The target was the divalent-cation tolerance protein CutA from a Hyphomicrobiales bacterium.

Target sequence: MESENDDIVFIYTTFADTQQARRLGAKLIREKLAGCVNIFPGMVSLYEWEGEMQTGNEAAMIIKTRRKRLEAALCRARELHPYETPALMVLPCEFTDETYAKWLISATPAGGS

Starting nanobody sequence: QVQLQESGGGLVQAGGSLRLSCKASGITVSISAMTWYRQAPGKERELVALINSNDVEDTVDSVKGRFTISRDNVQNTVYLEMNNLKPEDTAVYYCNAGGGFAGREYWGQGTQVTVSS

Computed backbone of the complex, before any changes:
């Protein structure tokens, strides 16, 4: 069953700046829904909108959590996100160092495991 | 066309209060992420408070308990109520709106808040 597969997963999302990212990331960590977040400033977004090429200066964030908390973390991130239509994409993690994975799982307790 | 106009700034003594307003047109504040930023001379712009489309409010630690963000959907206006003001709160305050899509944002022209000691 997939619920017994307790590997590490990433949630990728973006923000207008690192300050918005830090606010959401800190809440997820405080609520034990993420063990760590990595925030990357200076992300340039490029996309087409209404026939015009758009470019934006943003921040990207990788939220690191355990699979057993993924649904809760996604739900909370969507609730808290400053964007109306945020990018919230799950990236699988093929391998995580055992010591690091144990730490991340300990930081994201899941009841009744 | 999106336009944001801040008002309510001014000079106030420490311990005093001000209420900033951000009136929006061309965007609906009830379904947008609305954020207040401030910038003091020589410093980087910093986030102060936000309210997202789900009515979740967030206020940074340096002003928590003193500043409150809110919105009035009838007036299409967002407010920043500032109490117990301190000299370090002196800055130009800017209203920011997310246009509902990543990377799209709109800025007001700013309103000056000066807190004398």
């Amino acid at each position: 069953m997939e619920s017994e597969n307790d590997d590490i997963v990433f949630i990728y999302t973006t923000f207008a700046d690192t300050q918005q990212a830090r606010r959401l990331g800190a809440k997820l960590i405080r609520e034990k829904l993420a063990g760590c977040v990595n925030i990357f400033p200076g992300m340039v977004s490029l996309y087409e909108w209404e026939g015009e090429m758009q470019t934006g200066n943003e921040a990207a964030m990788i939220i690191k959590t355990r699979r057993k908390r993924l649904e809760a973390a996604l739900c909370r991130a969507r609730e808290l996100h400053p964007y109306e239509t945020p990018a919230l994409m799950v990236l699988p993690c093929e391998f995580t160092d055992e010591t690091y994975a144990k730490w991340l799982i300990s930081a994201t307790p899941a009841g009744g495991s | 066309q999106v336009q944001l106009q801040e008002s309510g700034g001014g000079l106030v003594q420490a311990g005093g209060s001000l209420r900033l307003s951000c009136k929006a047109s061309g965007i609906t504040v009830s379904i947008s992420a609305m954020t207040w930023y401030r910038q003091a001379p020589g410093k980087e712009r910093e986030l102060v408070a936000l309210i997202n489309s789900n009515d979740v409010e967030d206020t940074v630690d340096s002003v928590k308990g003193r500043f409150t963000i809110s919105r009035d959907n009838v007036q299409n206006t967002v407010y920043l109520e500032m109490n117990n003001l301190k000299p370090e709160d002196t800055a130009v305050y800017y209203c920011n709106a997310g246009g509902g899509f990543a990377g799209r944002e709109y800025w007001g022209q700013g309103t000056q808040v000066t807190v004398s000691s």

All structures and effects on binding were computed rather than measured.

## Round 1: G103->D

Binder G103, in CDR3, hydrogen-bonded through its backbone to target E58. Versus the parent, here the starting design, G103->D was predicted to be about as good a binder and was not kept. The aspartate lay near the like-charged E58, and the backbone bond from binder G100 to target T85 disappeared, neither at evident cost.

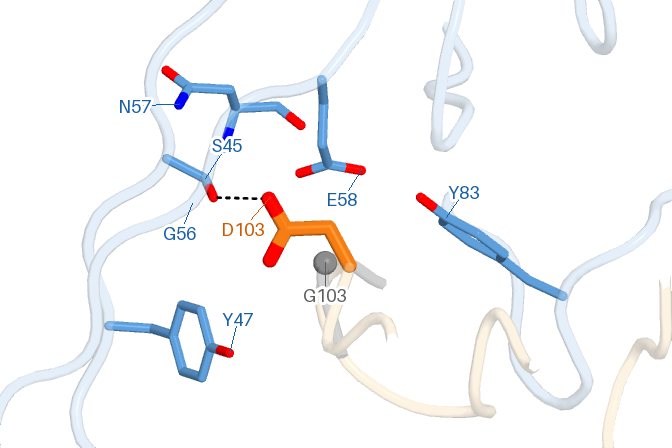
G103->D near target Y47, E58 and Y83, with the old side chain gray, the new one orange and target residues blue. Each close-up shows one of several predicted models, with close polar atoms joined by dashes; the text follows the consensus of the predictions, so the two can differ.

## Round 2: A102->F

Binder A102, in CDR3, touched target Y83 and hydrogen-bonded through its backbone to target Y47. The A102->F variant was predicted to bind about as well and was set aside. The ring lay against target Y47 and W49, and binder R104 bonded to target Q54, perhaps offsetting the lost backbone bonds to target Y47 and T85.

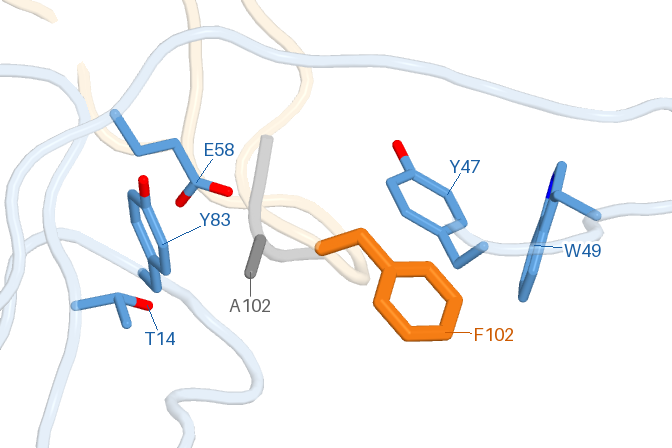
A102->F with target Y47, W49 and Y83.

## Round 3: I31->Q

Binder I31, in CDR1, only grazed target E84. When modeled, I31->Q appeared to leave binding unaffected, and the parent stayed. Glutamine made the same marginal contact, suggesting that this side chain contributed little.

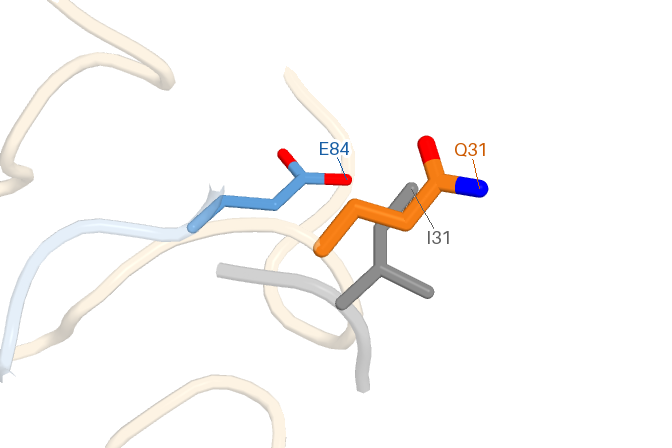
I31->Q beside target E84.

## Round 4: V56->T

Binder V56, in CDR2, lightly touched target E79 and L80. The binder bearing V56->T fell far short of the parent in the prediction and was dropped. It could not be placed reliably on the target. Threonine resembles valine in shape, so its polarity may have disturbed the loop.

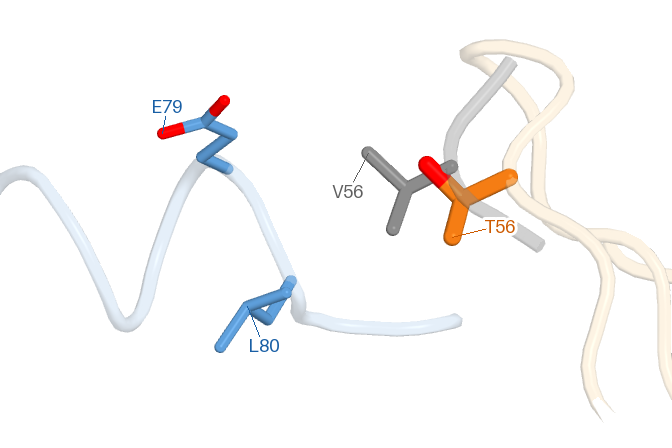
V56->T with target E79 and L80.

## Round 5: G98->Q

Binder G98, in CDR3, had no consistent target contact. Taking on G98->Q was predicted to improve binding, and this variant became the parent. The glutamine hydrogen-bonded to target Q20, apparently spanning a gap that glycine could not. Binder L50 gained contact with target Q20 and binder E105 with target A16, although binder G100 lost its bond to target T85.

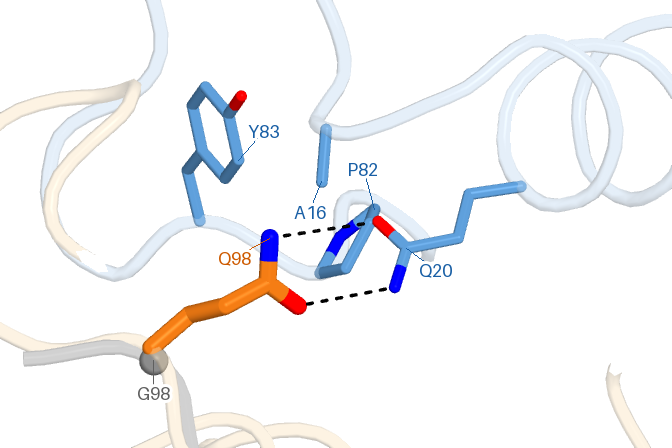
G98->Q with target A16, Q20, P82 and Y83.

## Round 6: L50->H and D58->P

In binder CDR2, L50 rested against target Q20 and P82, while D58 formed salt bridges with target R23 and K27. Versus the parent, the double variant was predicted to be a far weaker binder and was rejected. No dependable binding geometry emerged. Loss of the salt bridges, backbone strain from proline or a polar ring in place of leucine could each have been responsible.

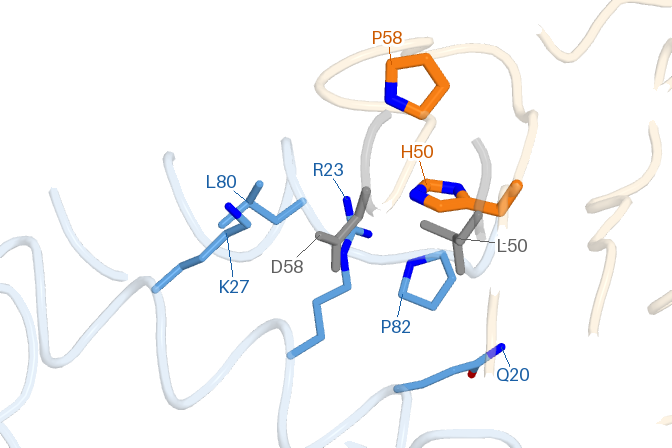
L50->H and D58->P with target Q20, R23, K27 and P82.

## Round 7: L50->F, V56->A and G99->D

Binder L50 contacted target Q20 and P82, binder V56 grazed target E79 and L80, and CDR3 residue G99 had no stable partner. The triple variant was predicted to bind far worse and was discarded. Its placement was uncertain. Crowding by phenylalanine was one possible cause, but the changes were not tested separately.

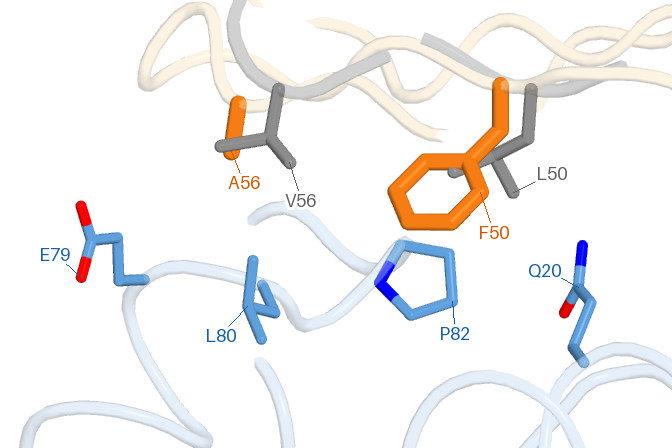
L50->F and V56->A with target Q20, E79, L80 and P82.

## Round 8: T59->D

Binder T59, in CDR2, hydrogen-bonded through its backbone to target R23. In the model, T59->D appeared to impair binding, so threonine stayed. The backbone bond persisted, and the contacts did not explain the loss.

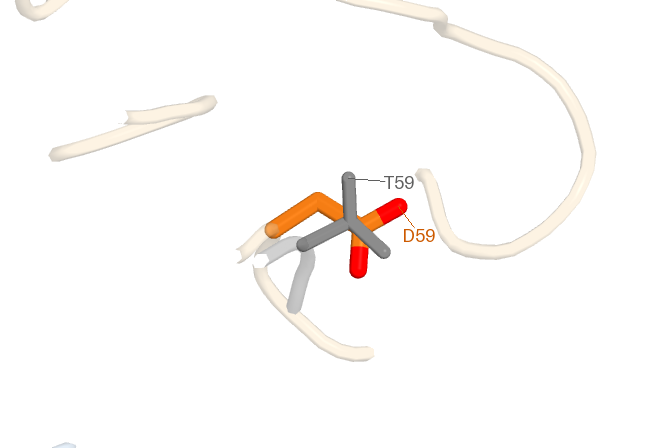
T59->D, with no target residue close enough to be drawn.

## Round 9: N52->V and F101->Y

CDR2 residue N52 hydrogen-bonded to the backbone of target E79, L80 and H81, and CDR3 residue F101 lay against target W49 and T85. The binder bearing both changes greatly underperformed the parent in the prediction and was dropped. No reliable complex was obtained. Valine's side chain cannot form hydrogen bonds, a plausible cause, although the tyrosine may have contributed.

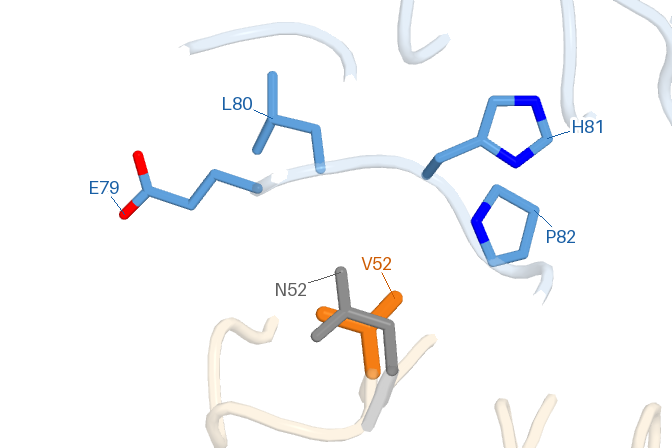
N52->V with target E79, L80, H81 and P82.

## Round 10: Y106->D

Binder Y106, in CDR3, made no lasting target contact. Adopting Y106->D was predicted to bring essentially no change in binding, and the parent stood. Aspartate likewise found no partner. Binder N52 and S53 gained contacts with target P82 and E84, respectively, possibly balancing packing lost by binder D58 and E105.

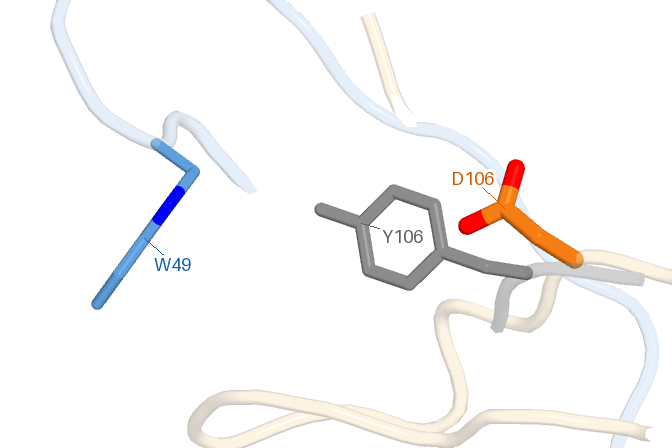
Y106->D with target W49.

## Round 11: L50->D, G100->Q and A102->K

Binder L50 sat against target Q20 and P82. In CDR3, G100 brushed target E84, and A102 brushed target Y47, E58 and Y83. Versus the parent, this variant was computed to be much the weaker binder and was rejected. Its position on the target was unresolved. Burying a charge at binder position 50 may have been costly, though that change was not isolated.

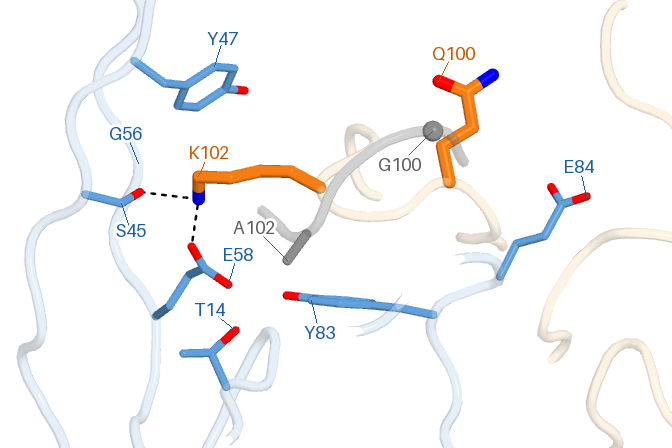
A102->K and G100->Q with target Y47, E58, Y83 and E84.

## Round 12: A33->P, L50->R and F101->Y

CDR1 residue A33 touched target P82, binder L50 touched target Q20 and P82, and binder F101 touched target W49 and T85. The variant was predicted to bind far worse and was not kept. It gave no trustworthy complex, like the other combinations replacing L50. That pattern suggested a need for leucine, but other changes were always present.

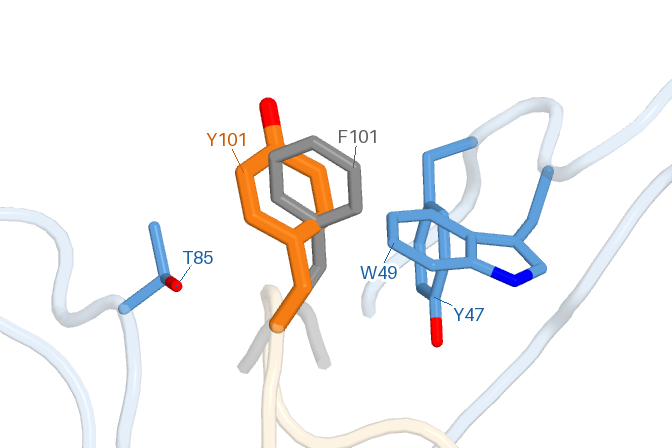
F101->Y with target Y47, W49 and T85.

## Round 13: N52->R

Binder N52, which bonded to the backbone of target E79, L80 and H81, was now changed alone. As modeled, N52->R appeared to impair binding severely, and asparagine was retained. The binder could not be positioned with confidence. As with valine in round 9, the replacement probably could not reproduce the compact amide's hydrogen bonds.

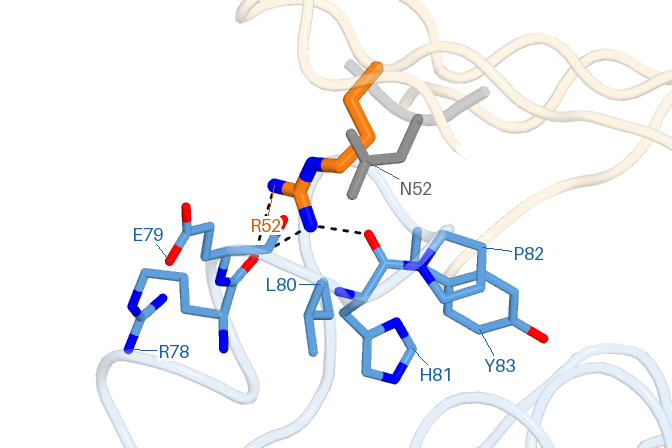
N52->R with target residues R78 through Y83.

## Round 14: S53->Y and G100->K

CDR2 residue S53 had no regular target contact, and CDR3 residue G100 only skimmed target E84. The binder bearing both changes outperformed the parent in the prediction and replaced it. The tyrosine lay against target Y83 and E84 and hydrogen-bonded to the E84 backbone. Binder K100 formed backbone-to-backbone bonds with target E84 and T85, while binder E105 lost contact with target A16. Either change, or both, may have tightened the hold on the target loop around E84.

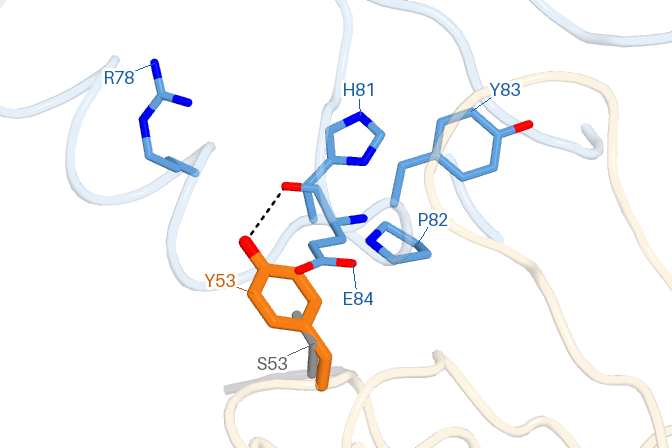
S53->Y with target R78, P82, Y83 and E84.

## Round 15: Y53->N and Q98->Y

Binder Y53 engaged target Y83 and E84, while binder Q98 bonded to target Q20 and touched target Y83. Taking on both changes was predicted to cause a large loss of binding, and neither was kept. N53 retained only packing against E84. Y98 contacted target A16 and bonded to Y83, but the Q20 bond was gone, and binder L50 lost contact with target Q20 and P82. The new contacts apparently could not replace those lost.

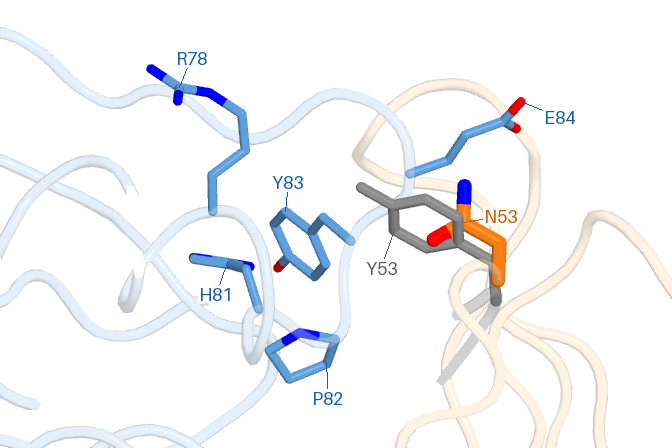
Y53->N with target R78, P82, Y83 and E84.

## Round 16: V29->S, F101->R and A102->G

CDR1 residue V29 had no persistent target contact. Binder F101 lay against target Y47, W49 and T85, and binder A102 touched target Y83 and bonded through its backbone to Y47. Versus the parent, the triple variant was predicted to be the stronger binder and was carried forward. S29 remained unengaged, R101 kept only the T85 contact, and G102 made just glancing ones. However, binder S32 gained bonds to the backbone of target P82 and E84 and contact with Y83, while binder N54 lost its bond to target E79. The benefit may therefore have come indirectly, through repositioned loops.

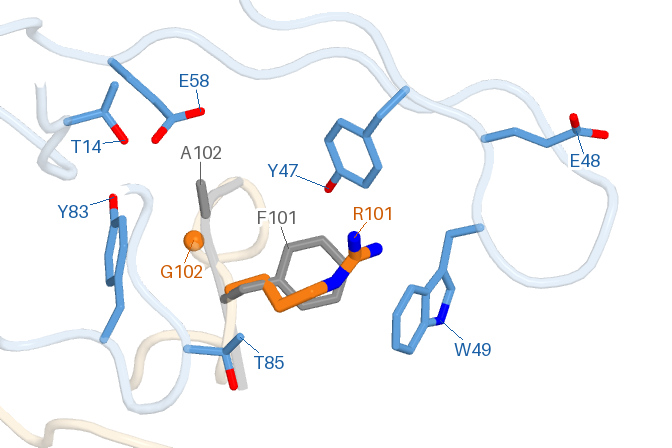
F101->R and A102->G with target Y47, W49, Y83 and T85.

## Round 17: S32->A, D58->H and R104->N

CDR1 residue S32 bonded to the backbone of target P82 and E84, binder D58 formed salt bridges with target R23 and K27, and CDR3 residue R104 rested on target W49. The variant was predicted to bind worse and was dropped. A32 and H58 still touched target Y83 and R23, respectively, but without the hydrogen bonds or salt bridges. Binder T59 and V60 also lost hold of R23. New bonds from binder N104 to target Y47 and binder N54 to target E79 apparently did not compensate.

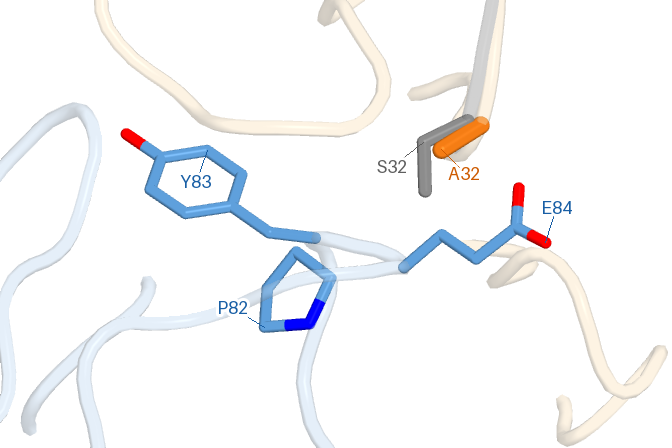
S32->A with target P82, Y83 and E84.

## Final design and target preferences

The best design came from round 16 and was predicted to bind far better than the start, with a confidently modeled interface. It carried V29->S, S53->Y, G98->Q, G100->K, F101->R and A102->G.

Final sequence: QVQLQESGGGLVQAGGSLRLSCKASGITSSISAMTWYRQAPGKERELVALINYNDVEDTVDSVKGRFTISRDNVQNTVYLEMNNLKPEDTAVYYCNAQGKRGGREYWGQGTQVTVSS

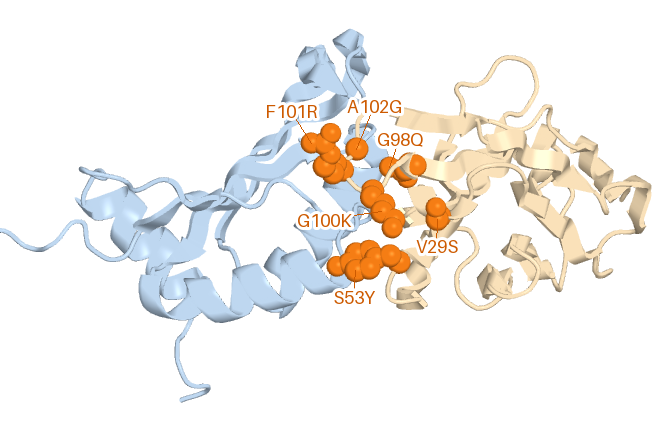
The final complex, with the target pale blue, the binder pale orange and side chains that differ from the start as orange spheres.

The predictions favored a binder that hydrogen-bonded to the target backbone between R78 and T85. Small polar side chains at binder S32 and N52 did this, together with aromatic Y53, whose bond went to target R78 in the final model. Binder K100 added backbone pairing and a salt bridge to target E84, while nonpolar binder A33 and L50 covered target P82.

Along the target's Q19 to K27 helix, the predictions favored binder Q98 and framework Y37 as polar partners for target Q20, and acidic binder D58 opposite target R23 and K27. Binder R45, L47, T59 and V60 supported this patch through backbone bonds or packing.

Binder positions 31, 102, 103 and 106 tolerated the single changes tried. The predictions argued against N52->R, V56->T and T59->D and, less conclusively because the changes came in combination, against replacing binder S32, L50, Y53, D58 or Q98.